Student: What is the starting design, and how does it sit on its target?

The target is a PIN domain-containing protein from Dyadobacter: MSMIYFDTDVLVNFFVEQSREKHELAGRIYENASKKGSVFMSFLVLQELSFVLAKLNMPMSEVRDNVNALALLKPYSYQTGEYYRAVNLAERVGFQHFNDCLHTAISERHCDELITFNKADFSKIQLHTNLKITLL

The binder is a nanobody, numbered sequentially along its chain: EVQLVESGGGVVQPGGSLRLSCAASGSTFDYNEMAWYRQAPGKQRELVALILKSGLAISADSVKGRFTISRVNAKDTVYLQMNSLRPEDTALYYCYMKYLVDDDRIDYWGQGTLVTVSS

Backbone model:
Amino acid sequence: MSMIYFDTDVLVNFFVEQSREKHELAGRIYENASKKGSVFMSFLVLQELSFVLAKLNMPMSEVRDNVNALALLKPYSYQTGEYYRAVNLAERVGFQHFNDCLHTAISERHCDELITFNKADFSKIQLHTNLKITLL
Amino acid sequence: EVQLVESGGGVVQPGGSLRLSCAASGSTFDYNEMAWYRQAPGKQRELVALILKSGLAISADSVKGRFTISRVNAKDTVYLQMNSLRPEDTALYYCYMKYLVDDDRIDYWGQGTLVTVSS
């Protein structure tokens, strides 16, 4: 089964309409992947999403409901190997991008594709991985 | 005073498809969750799929990639599209709605619609 890693900012745009265009695109992409059973979830993404949604002033009950629903996808907890791979990537692109490197390392092992709106960071990371990274 | 009425159940061969519908009547405008649950003989009721207020839709692992929950724009009808049906999908399928008023949870259940998958 083909699996897609959703970077945190795609899910943020799904839940919060900061840009109509990005919100609608995130919705279409999520819906299509969900129908195929292709949505890959990691606790790293859930952790980041929880913080960002709260920071964007989403009501507490909505943050809980959204995060708890995504937890039904049995999120993956990364292992030591992915951590060291992320360090290797960060040595190339900078440790200020470590979380994006960790997203990439997890995706390399478990997914066929990572999808993101963060062109700035992932265009750098893209140069150091064979993972398909879709810059939206 | 919400009523949930399921329809679309029936007998189908393995590999077939069915579409279940749940029509909500009464004042249902701002529910937190709608879902499909199922209960096979001798088993506990289990979640099949849910859709949240946000539009987030999740299918349970057991039906991932085969069943999809969706809703119409008016939010008074939800569907369960069931593809690639298997004998183990045989169950009574229930529509469920969760509505939170302040800290009080209100749960609504339909009466169920039977799905039988047999060769």

Tutor: All structures and outcomes here are model predictions, and experiments might show something different. The binder rests mainly on helices, using CDR2. Its L56 sits against target F14, F15, Y30 and L70, while its L50, L52 and I58 cover target D65, A69, L70, L72 and L73. Binder S54 hydrogen-bonds to target N66, and the backbone of binder A57 to target Y30. From the framework, D61, K64 and T68 reach target K74, G37 and K35, respectively. Each mutant is compared with the template, meaning the best design so far.

Student: Binder S54 touches target F15 as well as bonding to N66. Say we engineer in S54→T. Gain, loss, or no real change in binding?

Tutor: A predicted loss, so the template stays. Threonine only grazes F15 and loses the N66 bond, although binder L47 and L52 pick up target L72 and N66. The extra methyl probably keeps the hydroxyl from sitting where serine's does.

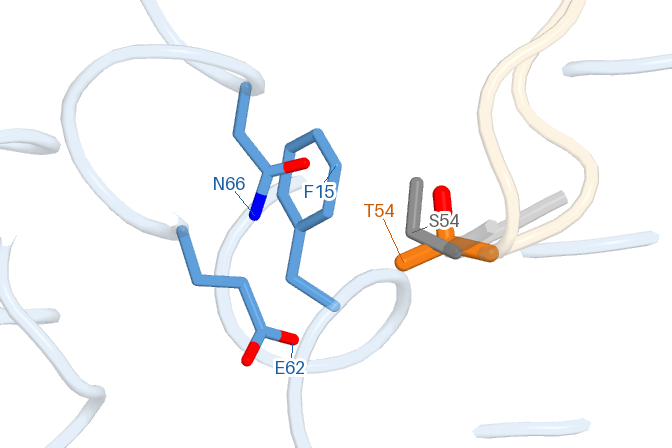
S54→T beside target F15, E62 and N66, with the old side chain gray, the new one orange and target residues blue. These views use one predicted model apiece and draw its polar contacts as dashes; only those that persist from model to model count as bonds in the text.

Student: Binder L56 lies against target F14, F15, Y30 and L70. Would L56→Y make binding worse or better?

Tutor: Worse, in the prediction. Tyrosine reaches target L73 and hydrogen-bonds to the backbone of A69, but it leaves F15 and the binder shifts. Some packing is gained nearby, yet binder S54 and A57 both lose their hydrogen bonds. The ring seems to fit only by displacing its neighbors, and we keep leucine.

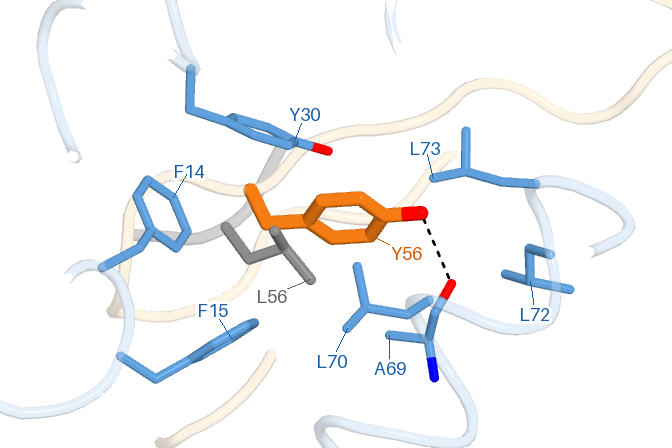
L56→Y among target F14, F15, Y30, A69, L70, L72 and L73.

Student: Rank L50→M/K53→S/S54→L against the template. L50 touches target L72, K53 brushes E62, and S54 meets F15 and N66.

Tutor: The template is predicted to bind far more strongly, and the mutant has no reliable placement. Leucine cannot make serine's bond to N66, which may matter, but any of the three mutations could contribute.

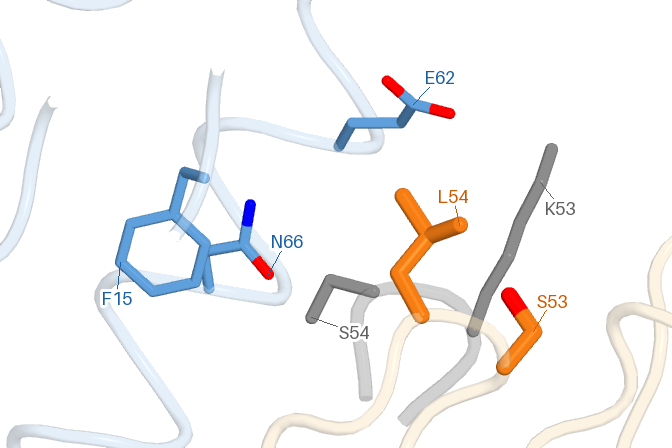
S54→L and K53→S laid onto the template's pose, near target F15, E62 and N66.

Student: In CDR1, N32 only just reaches target D65. Does N32→R bring a gain, a loss, or no real change?

Tutor: A predicted gain, and this becomes the template. Arginine forms a salt bridge with D65. Its length and positive charge appear to turn a marginal contact into a useful one.

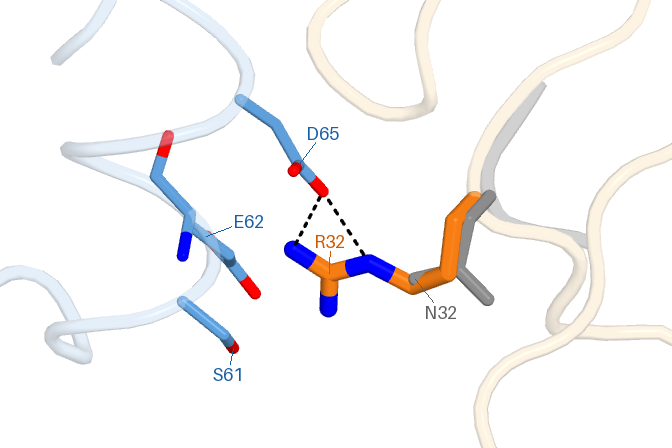
N32→R near target S61, E62 and D65.

Student: Binder L52 now rests on target D65, N66 and A69, and I58 on A69, L70 and L73. Would L52→V/I58→V be worse or better?

Tutor: Better, by the prediction, so both are carried forward. V52 keeps A69, V58 keeps A69 and L73, and binder L56 now touches A69 too. Smaller hydrophobic side chains may let the loop settle against the helix, though we cannot credit either mutation separately.

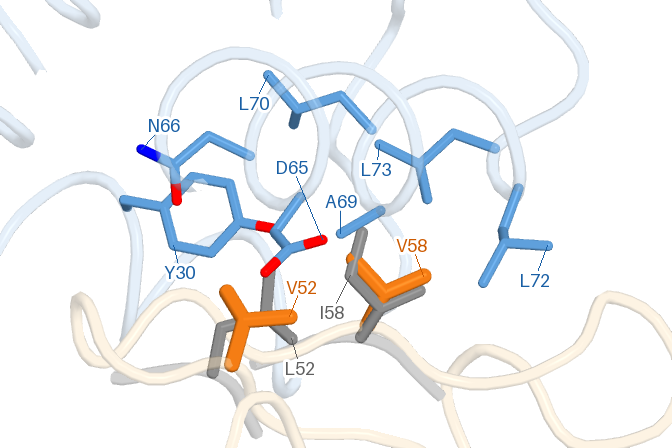
I58→V and L52→V against target Y30, D65, N66, A69, L70, L72 and L73.

Student: V101, in CDR3, makes no lasting contact with the target. Which binds more strongly, V101→R or the template?

Tutor: Neither; they look equivalent in the model, and the template stays. Arginine finds no lasting contact either, so its charge presumably has no partner to work with.

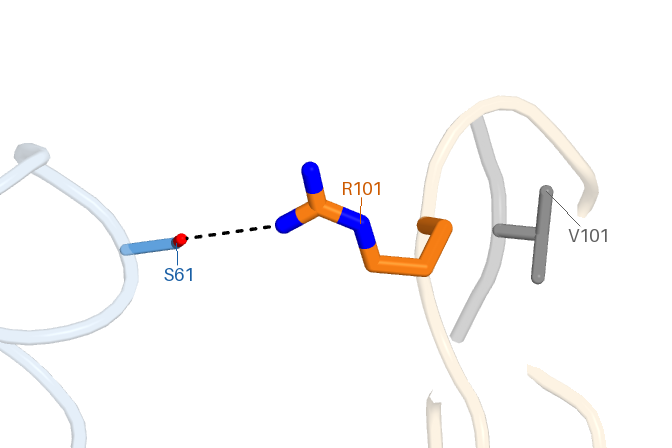
V101→R with target S61.

Student: Binder G55 grazes target F14, and L56 is nestled among F14, F15, Y30, A69 and L70. Say we introduce G55→T/L56→E. Gain, loss, or no real change?

Tutor: A large predicted loss, with no dependable binding position, so we keep the template. Glutamate would put a charge into a hydrophobic patch, and threonine may restrict a backbone shape that glycine allows. Either could be responsible.

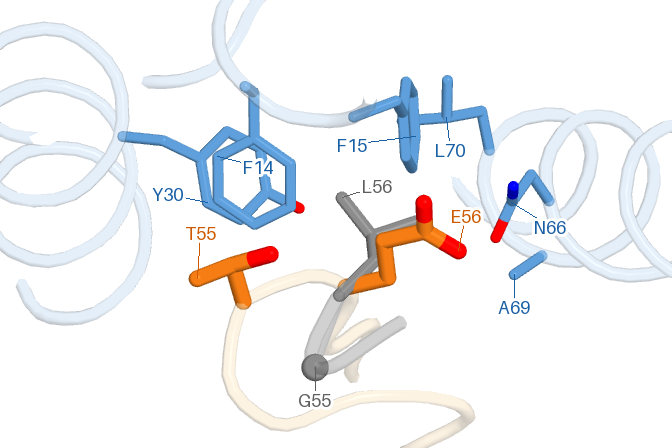
L56→E and G55→T laid onto the template's pose, near target F14, F15, Y30, N66, A69 and L70.

Student: Would S54→F/A57→V make things worse or better? S54 contacts target F15 and N66, and A57 bonds to Y30 through its backbone.

Tutor: Much worse, the model suggests, and it cannot place the mutant with confidence. Phenylalanine might seem a good partner for F15, but it gives up the hydroxyl and needs much more room. Valine may add crowding. Neither is kept.

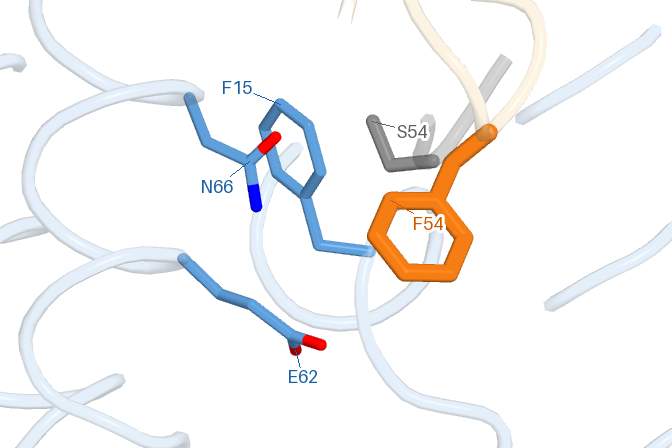
S54→F beside target F15, E62 and N66.

Student: Binder R32 bridges to target D65, though it also lies near the positive R64, and L56 fills the hydrophobic patch. How does R32→L/L56→G rank against the template?

Tutor: The template is expected to bind far more strongly. No convincing arrangement emerges for the mutant, plausibly because it removes both a salt bridge and the side chain that fills the patch.

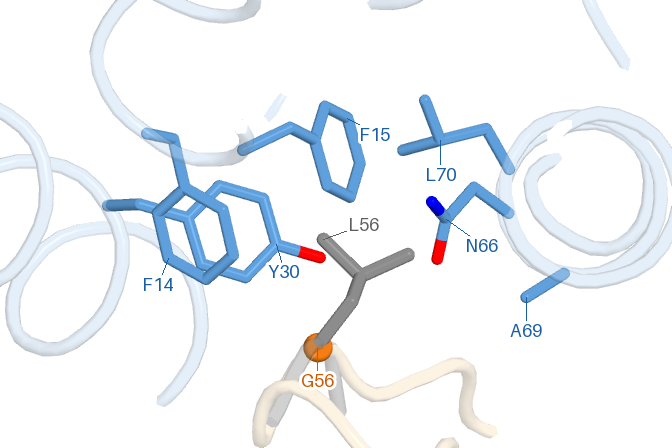
L56→G laid onto the template's pose, near target F14, F15, Y30, N66, A69 and L70.

Student: In the template, binder K53 forms a salt bridge with target E62, alongside R32 on D65 and L56 in its patch. Is R32→Q/K53→R/L56→F a gain, a loss, or no real change?

Tutor: A large predicted loss, with no trustworthy docking, and the template stands. Arginine preserves the charge at 53, but glutamine cannot form a salt bridge, and phenylalanine may be too bulky, as tyrosine seemed to be. Their effects cannot be separated.

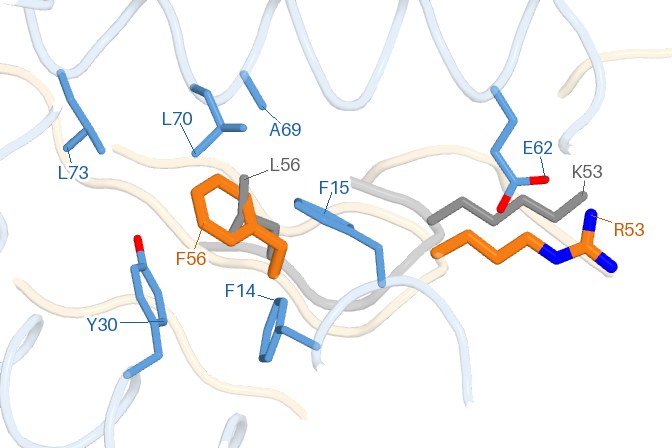
L56→F and K53→R near target F14, F15, Y30, E62, A69, L70 and L73.

Student: Would R32→A/D102→R/D107→E be worse or better? R32 pairs with target D65, while the two CDR3 aspartates have no stable target contact.

Tutor: Worse, as modelled, so none is kept. None of the new side chains holds a contact. Binder K53 and A57 add contacts with target E62 and S34, but L56 loses A69, and binder E33 ends up near the similarly charged D65. Losing the salt bridge is the likeliest cause, although this mutant does not isolate it.

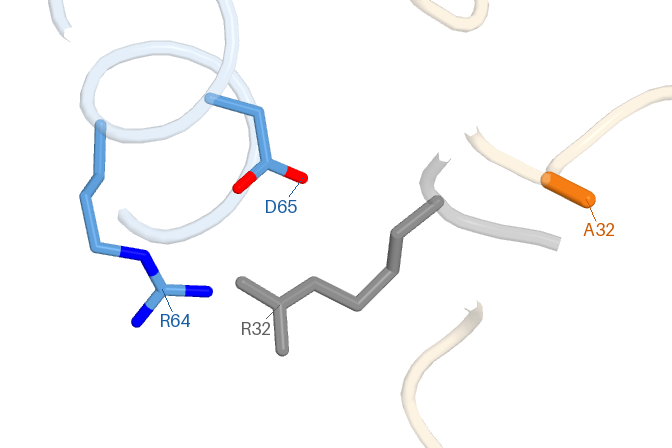
R32→A near target R64 and D65.

Student: Rank L56→V/A57→L against the template, where L56 occupies the patch around target F14 and A57's backbone bonds to Y30.

Tutor: The template is predicted to be far stronger. V56 retains the patch apart from A69, and L57 makes backbone bonds to both Y30 and S34. Binder V58 trades A69 for L72, and K53 loses its bridge to E62, while R32 gains target S61 and K98 gains D65. Valine may fill the patch less well, but these contacts do not explain so large a drop.

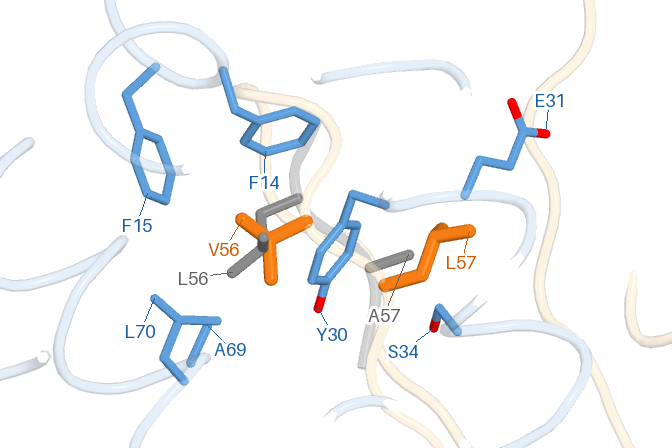
L56→V and A57→L near target F14, F15, Y30, E31, S34, A69 and L70.

Student: Say we make L50→I/L56→E, changing the binder residues on target L72 and in the hydrophobic patch. Gain, loss, or no real change?

Tutor: A large predicted loss, and the binder finds no well-defined position. The template stays. Isoleucine is a conservative replacement, so suspicion falls on burying glutamate, which features in an earlier large loss too, though never alone.

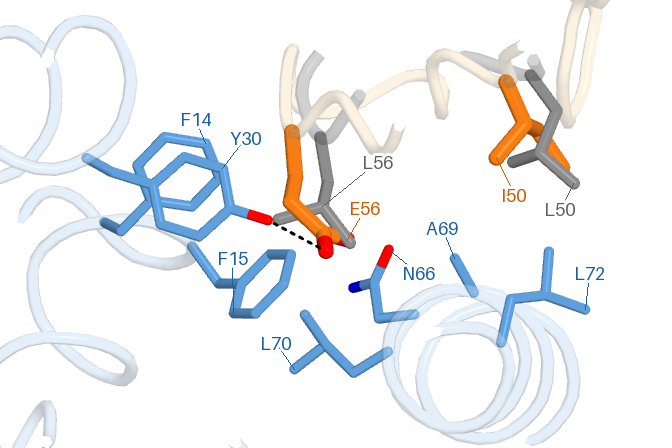
L56→E and L50→I laid onto the template's pose, near target F14, F15, Y30, N66, A69, L70 and L72.

Student: Binder S54 and A57 hydrogen-bond to target N66 and Y30. Would S54→V/A57→I be worse or better?

Tutor: Much worse in the prediction, with no reliable fit, so both are dropped. Valine has threonine's branching without its hydroxyl, and isoleucine adds bulk. This agrees with a need for a small polar residue at 54, although 57 may share the blame.

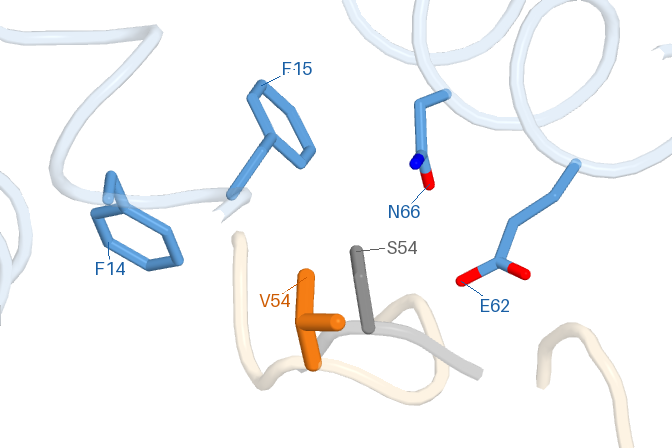
S54→V beside target F14, F15, E62 and N66.

Student: Binder M34 in CDR1, and K98 and R105 in CDR3, have no persistent target contacts in the template. Which binds more strongly, M34→Q/K98→R/R105→E or the template?

Tutor: The mutant appears stronger in the model and becomes the template. R98 forms a salt bridge with target D65, despite lying near R64, and E105 forms one with R64. Binder R32 moves clear of R64 and hydrogen-bonds to S61, K53 packs against E62, and Q34 stays out of contact. Matching both target charges is the likely benefit, but no single mutation can take the credit.

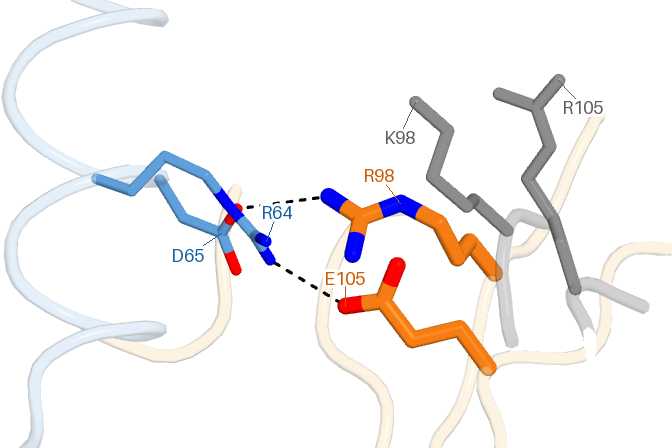
K98→R and R105→E with target R64 and D65.

Student: Which design is best overall?

Tutor: That one, carrying N32→R/M34→Q/L52→V/I58→V/K98→R/R105→E. It has a confidently modelled interface and is predicted to bind far better than the start.

Its sequence is: EVQLVESGGGVVQPGGSLRLSCAASGSTFDYREQAWYRQAPGKQRELVALIVKSGLAVSADSVKGRFTISRVNAKDTVYLQMNSLRPEDTALYYCYMRYLVDDDEIDYWGQGTLVTVSS

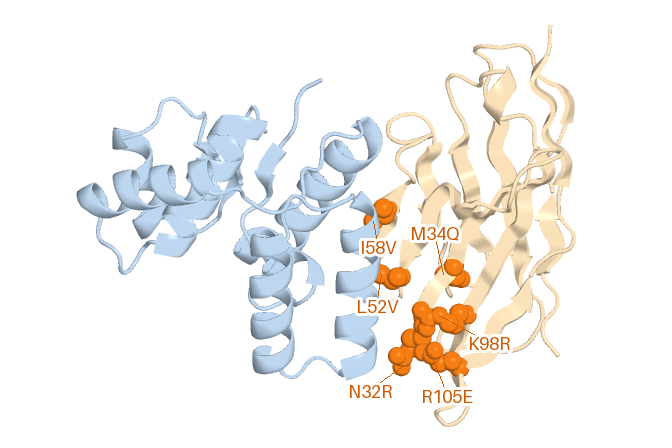
The final complex, with the target pale blue, the binder pale orange and side chains that differ from the start as orange spheres.

Student: So what does this target want from a binder?

Tutor: The predictions favor a closely fitted CDR2 with complementary charges beside it. Leucine at binder 56 fills the patch formed by target F14, F15, Y30, A69 and L70. Serine at 54 bonds to N66, and alanine at 57 offers its backbone to Y30. Modest hydrophobic side chains, leucine at 50 and valines at 52 and 58, cover target A69, L72 and L73.

At the polar edge, the models favor arginines at binder 32 and 98 near target S61 and D65, lysine at 53 facing E62, and glutamate at 105 facing R64. Added charge with no partner, as at 101, offers no predicted benefit.

The predictions argue against larger residues at 54 or 57, and against aromatic, acidic or smaller ones at 56. Only threonine at 54 and tyrosine at 56 appear alone, so the rest of that warning is inferred from combined mutations.